Side-chain choices in a minibinder against a HicA family toxin

How does a small protein grip a surface that mixes nonpolar side chains, exposed backbone and charges of both signs? That is the problem posed by our target, a HicA family addiction module toxin from Hyphomicrobiales, at a site spanning strands, loops and a helix.

Here is the target: MFTNSRDIKRRLEKEGWVLVRVTGSHHVFRNPKTGAIIPLPHPKKDLGQGLVWTIYKAAGWPRD

And here is the starting minibinder, 92 residues long: MKETSKLKDGTIVSLGLHQQKDSDGETEYYFMGEILKNGEKIIMAYDVHNPKDPKYKKDFREIAELLDDPDIAKALNKQADKLDKELQKLVQ

In silico complex, binder last:
């Protein structure tokens, strides 16, 4: 699994997620097809594994 | 620690407090949210960067409002307030 927020952001964007808000600590992505929301801590070079796995589940990505 | 609410329309909203170690061995705290509405499941994660800084609660509230359902946002915010009490015990 990617643990760098830059890599996760890149994949979300490649898959059609749209950055809709920047809060104080998160870039918030929305899937325009489903309306799902993923708050991504960004920039952050090293996200913890449990948080990354929760983001993966929210994005519909398999654990690798 | 997990909080769960059932809304009038049958929507189930839950929020769990989780912790993990980062690569430097420091504890990270995050919320995992789950919304079940009309047979659909939405999962969200929220990283609590600085649990001692009350600005994180304002940040969480802003994200909850992006779900465009005031009843869901209200439930998430009530759950977050309860989880914050437990979080503050952990970070004392």
């Amino acid at each position: 699994m990617f643990t760098n927020s830059r890599d996760i952001k890149r994949r979300l964007e490649k898959e059609g997620w749209v950055l809709v808000r920047v809060t104080g600590s998160h870039h918030v992505f929305r899937n325009p097809k489903t309306g799902a929301i993923i708050p991504l801590p960004h920039p952050k070079k090293d996200l913890g594994q449990g948080l990354v796995w929760t983001i993966y589940k929210a994005a519909g990505w398999p654990r690798d | 620690m997990k909080e769960t609410s059932k809304l009038k329309d049958g929507t189930i909203v839950s929020l769990g407090l989780h912790q993990q170690k980062d690569s430097d061995g420091e504890t990270e705290y995050y919320f995992m949210g789950e919304i079940l509405k009309n047979g659909e499941k939405i999962i969200m994660a929220y990283d609590v960067h600085n649990p001692k800084d009350p600005k994180y609660k304002k940040d969480f509230r802003e994200i909850a409002e992006l779900l465009d359902d005031p009843d869901i946002a209200k439930a998430l915010n009530k759950q977050a307030d309860k989880l914050d009490k437990e979080l503050q015990k952990l970070v004392q």

All structures here are computed, and every verdict on binding is a prediction from those models, not a measurement. The starting design is our current lead until a variant outranks it.

Against the current lead, Asp47Gln roughly ties on predicted affinity. On the binder's fourth strand, Asp47 forms a salt bridge with target Lys44. Glutamine gives that up but keeps the backbone hydrogen bond to target His26 and the contacts with Pro41 and Leu51, so the bridge seems dispensable. Aspartate stays.

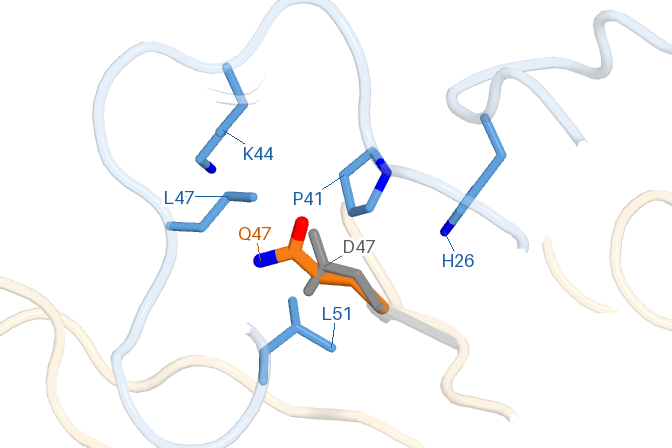
Asp47Gln, with the old side chain gray, the new one orange, and target His26, Pro41, Lys44, Leu47 and Leu51 blue. Here and below, any dashes link polar atoms that lie close in one sampled model; only those that persist from model to model count as bonds in the text.

Relative to the current lead, Asp47Ala probably binds about the same. Alanine loses touch with target Lys44 and Leu51, and binder Glu28 also loses its bridge to that lysine. The backbone bond to target His26 and the Pro41 contact survive, and may be what counts. The lead is unchanged.

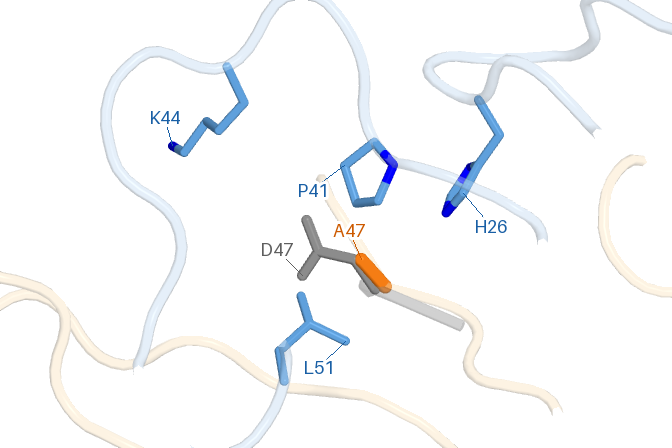
Asp47Ala beside target His26, Pro41, Lys44 and Leu51.

Versus the current lead, Asp59His/Ile63Gln is probably a far weaker binder. Both positions lie in the binder's first helix, where Asp59 only grazes a target loop and Ile63 rests against target His26, Val28 and Pro39. A polar amide may suit that largely nonpolar patch poorly, but the variant cannot be placed reliably on the target, and neither mutation is tested alone.

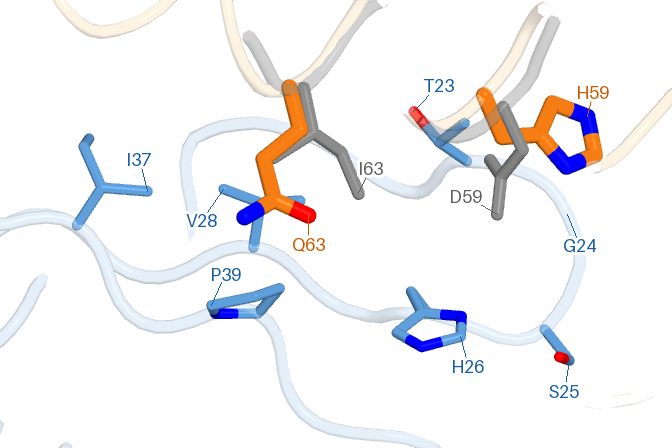
Asp59His/Ile63Gln with target Thr23, Gly24, Ser25, His26, Val28 and Pro39.

Gly16Ser/Glu86Tyr appears beneficial to predicted binding. Neither position, in the binder's second strand and second helix respectively, holds a steady target contact before or after. Elsewhere, binder Asp59 gains a hydrogen bond to target His26, while binder Gln20 loses its packing against target Gly50. These contacts do not clearly explain the gain. Both mutations enter the current lead.

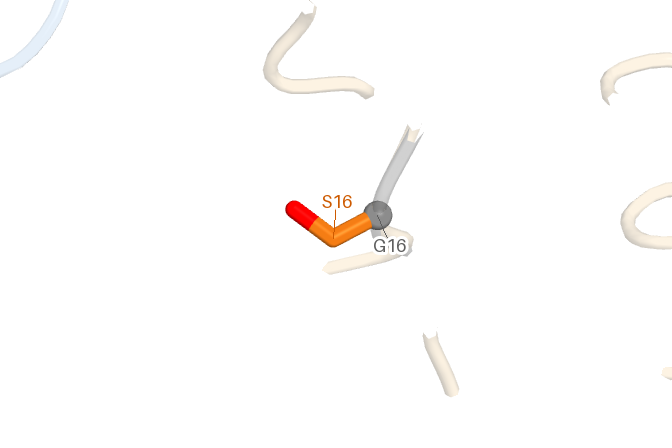
Gly16Ser, with no target residue near enough to draw.

Gln20Glu is predicted to strengthen binding to the target. From the binder's second strand, glutamine already hydrogen bonds to the backbone of target Gly50 and Leu51. Glutamate keeps these bonds, adds one to the backbone of Gln49, and nestles against Gly50 as well as Gly48. The target helix begins here, and the free backbone NH groups of a first turn plausibly welcome a carboxylate. This design becomes the current lead.

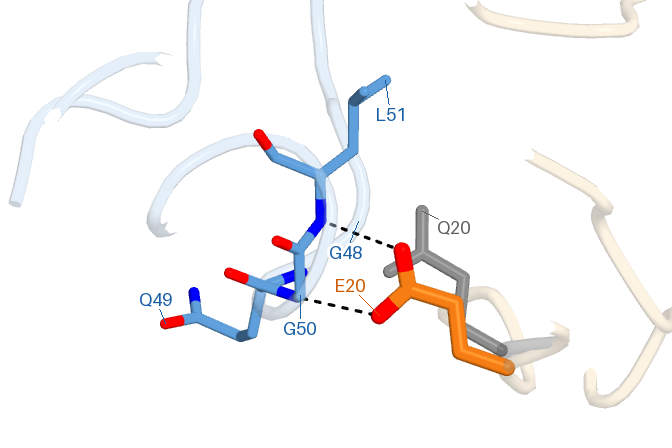
Gln20Glu at target Gly48, Gln49, Gly50 and Leu51.

With Met32Tyr, modelled binding would probably be compromised. Either side chain reaches target Thr54 from the binder's third strand. However, binder Glu20 loses its bond to target Gln49, binder Glu62 loses its salt bridge to target Arg21, and binder Asp24 approaches the like charge of target Asp46. Perhaps the rigid ring shifts how the binder sits. We keep methionine.

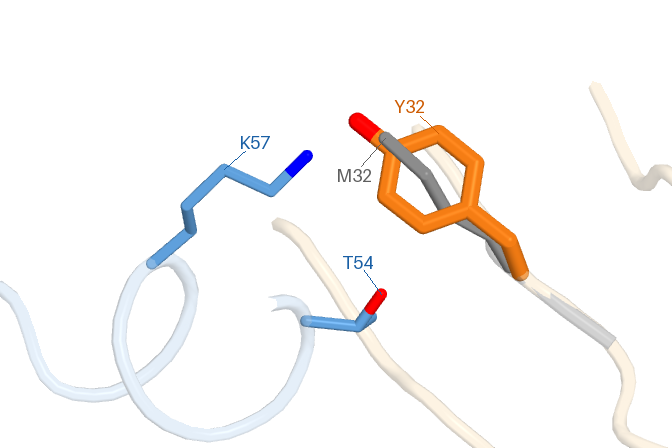
Met32Tyr near target Thr54 and Lys57.

Against the current lead, Ile43Leu loses on predicted affinity. Both isomers lie against target Lys57 and Ala58 from the fourth strand, so the local contacts offer little explanation. Farther off, binder Glu20 loses its bond to target Gln49, and binder Met44 leaves target Ile37. Isoleucine, which we retain, may support the strand better through its beta branch.

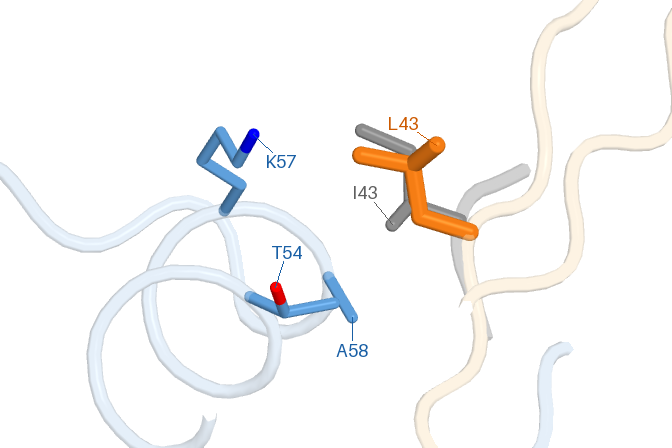
Ile43Leu beside target Thr54, Lys57 and Ala58.

Relative to the current lead, Leu67Ser is expected to bind worse. Leucine, in the binder's first helix, covers target Ile37. Small, polar serine makes no lasting contact, and binder Met44 slips off the same isoleucine, presumably leaving a hydrophobic spot exposed. Leucine stays.

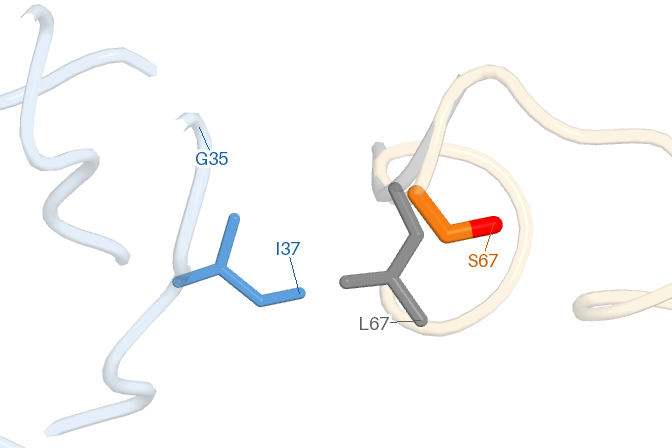
Leu67Ser with target Gly35 and Ile37.

Versus the current lead, Ala45Ile is predicted to be a much weaker binder. Alanine, on the fourth strand, touches target Thr54, and isoleucine reaches Ile55 too. Yet binder Tyr30 parts from target Gly50, binder Met44 from target Pro39, and binder Asp47 from target Lys44. The added bulk may wedge the surfaces apart.

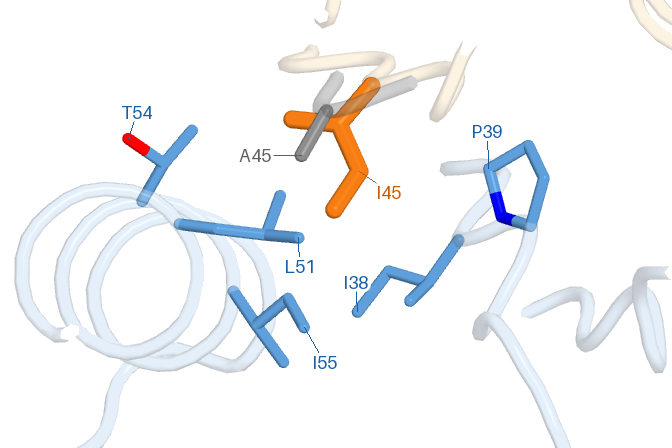
Ala45Ile among target Ile38, Pro39, Leu51, Thr54 and Ile55.

Ala45Glu appears strongly detrimental to computed binding. Glutamate reaches target Leu51 and Ile55 as well as Thr54, which likely buries a charge in mostly nonpolar surroundings. Binder Glu20 also loses its hydrogen bond to the backbone of target Leu51. The lead keeps alanine.

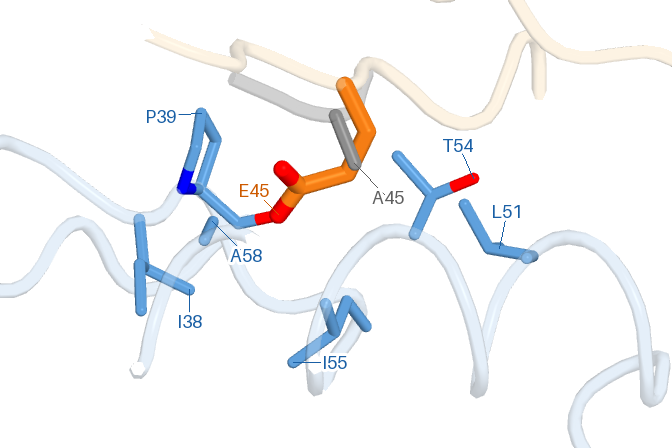
Ala45Glu among target Pro39, Leu51, Thr54, Ile55 and Ala58.

Tyr30Trp/Glu62Tyr is predicted to weaken binding greatly. On the third strand, tryptophan keeps the contacts with target Gly50 and Leu51 and adds a hydrogen bond to Thr54. In the first helix, tyrosine trades the salt bridge with target Arg21 for a hydrogen bond and packing. Meanwhile, binder Glu20 loses its bonds to target Gln49 and Leu51. Crowding, the missing charge, or both could be responsible, and neither mutation is kept.

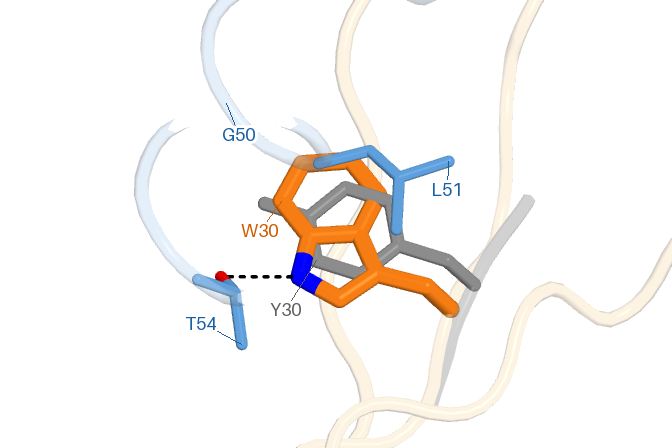
Tyr30Trp beside target Gly50, Leu51 and Thr54.

With Ile43Gln, predicted binding suffers. Where isoleucine leans on target Lys57 and Ala58, glutamine hardly reaches them, and binder Met44 loses target Ile37. A nonpolar side chain seems a better partner for a methyl group and the hydrocarbon stem of lysine, and isoleucine remains.

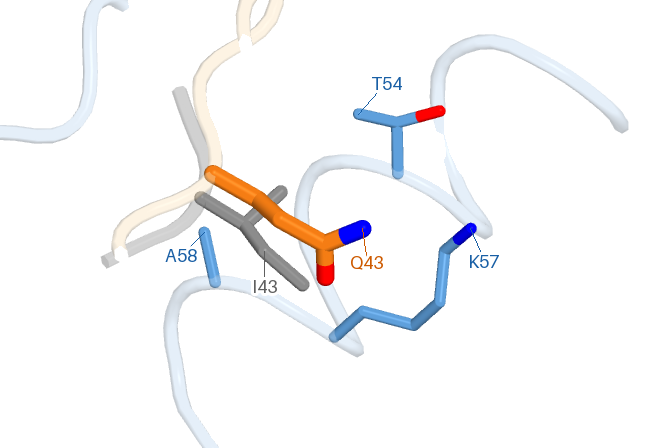
Ile43Gln near target Thr54, Lys57 and Ala58.

Against the current lead, Ala45Pro wins on predicted affinity by a wide margin. Proline keeps the contact with target Thr54 and adds Pro39, Ile55 and Ala58. Its compact, uncharged ring plausibly fills the space between the target's strand and helix without the crowding suspected for isoleucine. Proline often disrupts strands, but here its restricted backbone may help. This design is now the current lead.

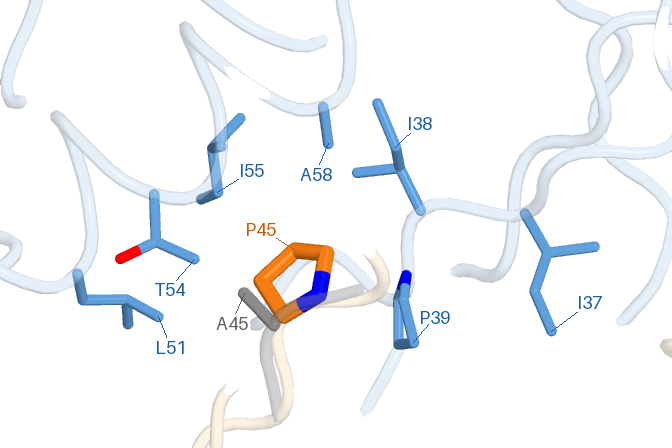
Ala45Pro among target Ile38, Pro39, Thr54, Ile55 and Ala58.

Relative to the current lead, Met32Ser/Tyr46Asn is expected to bind far worse. Serine scarcely reaches target Thr54, which methionine covers, and on the fourth strand asparagine abandons tyrosine's contact with target His26. Binder Ser23 also loses its hydrogen bond to target Asp46. Lost packing is a likely cause, though we cannot divide the cost between the mutations. Both are set aside.

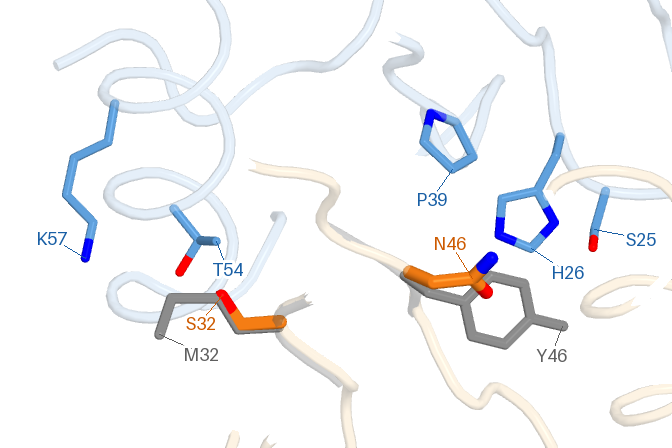
Met32Ser/Tyr46Asn with target Ser25, His26, Pro39, Thr54 and Lys57.

Versus the current lead, Glu20Asp/Pro45Val is computed to be a much weaker binder. Aspartate keeps the charge but is one carbon shorter, and the hydrogen bonds to the start of the target helix vanish. Valine retains only target Thr54 among proline's partners. Either loss could matter, and the lead stands.

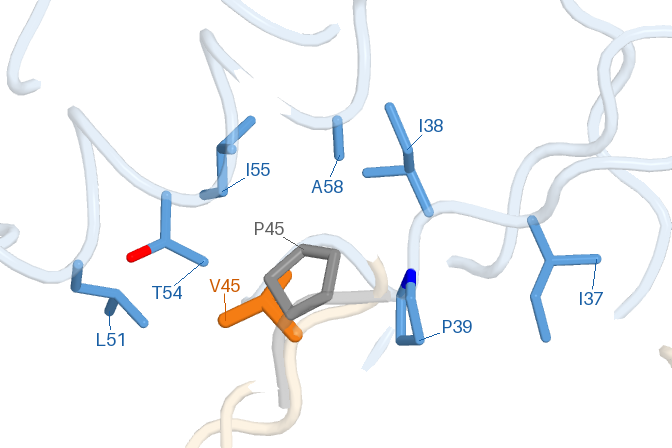
Pro45Val among target Ile38, Pro39, Thr54, Ile55 and Ala58.

Ile63Met appears detrimental to modelled binding. Methionine keeps target Pro39 and finds Ile37, but lets go of Thr23, His26 and Val28. Binder Met44 and Pro45 also come away from target Pro39. This suggests that the site needs isoleucine's shape as well as its hydrophobicity, and isoleucine stays.

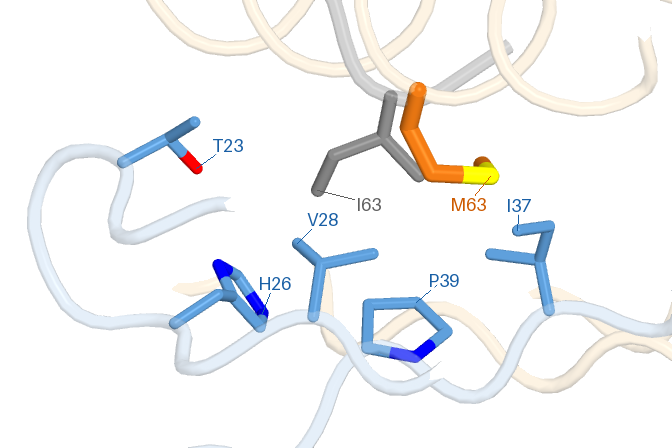
Ile63Met with target Thr23, His26, Val28, Ile37 and Pro39.

Tyr30Leu/His49Gln is predicted to weaken binding. Leucine still meets target Gly50 and Leu51, while binder position 49, in a loop, only brushes the target either way. Binder Glu20, however, loses its bonds to target Gln49 and Gly50. Tyrosine may help position that glutamate, although the paired mutations leave this uncertain. Neither goes forward.

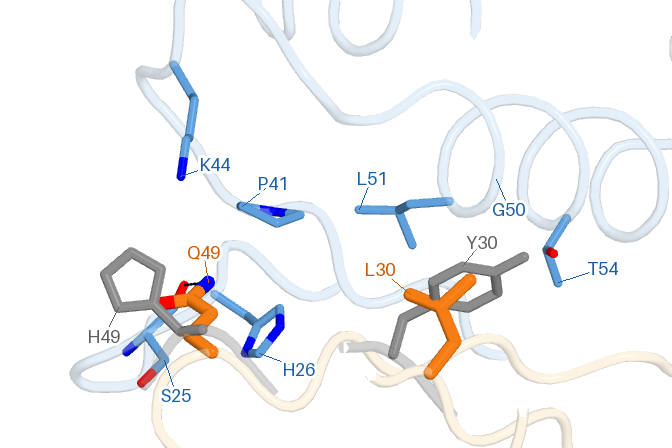
Tyr30Leu/His49Gln with target Ser25, His26, Pro41, Lys44, Gly50 and Leu51.

With Asp47Leu, predicted binding is essentially untouched. Leucine replaces the salt bridge to target Lys44 with packing, and keeps the contacts with Pro41 and Leu51 and the backbone bond to His26. Once more, the backbone seems to matter more than the side chain. The lead retains aspartate.

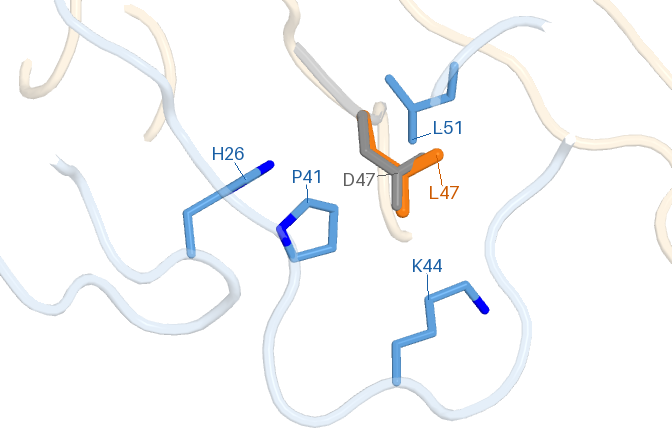
Asp47Leu beside target His26, Pro41, Lys44 and Leu51.

The best design overall is therefore Gly16Ser/Gln20Glu/Ala45Pro/Glu86Tyr, which has a confidently modelled interface and is predicted to bind far better than the start.

Its sequence is: MKETSKLKDGTIVSLSLHQEKDSDGETEYYFMGEILKNGEKIIMPYDVHNPKDPKYKKDFREIAELLDDPDIAKALNKQADKLDKYLQKLVQ

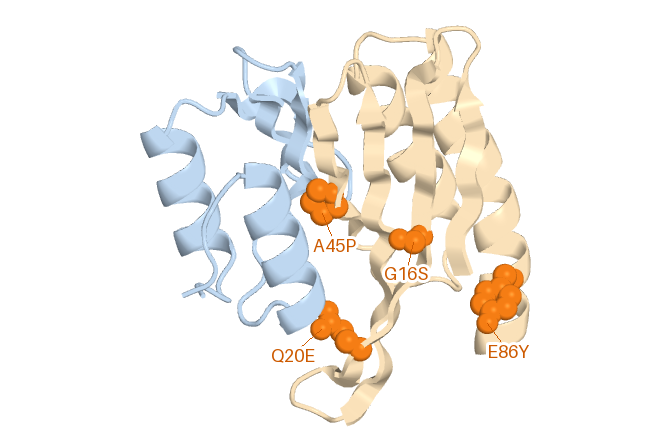
The final complex, with the target pale blue, the binder pale orange, and side chains that differ from the start as orange spheres.

So what does this target want? The predictions favor glutamate at binder position 20, long enough to reach the backbone at the start of the target helix, and proline at 45, fitted between that helix and target Pro39. Around them, they favor the nonpolar binder side chains Met32, Ile43, Ile63 and Leu67. Binder Tyr30, Tyr46 and Glu62 also contact the target and look worth keeping, though they are changed only in paired mutations. Binder Ser16 and Tyr86 are favored as a pair, for unclear reasons, while position 47 accepts varied side chains, all preserving its backbone hydrogen bond.

The predictions discourage branched or acidic side chains at binder position 45, polar ones at 43 and 67, and even conservative changes of shape at 43 and 63. Above all, they caution against adding contacts in one place while loosening the neighboring packing or the hydrogen bonds of binder Glu20.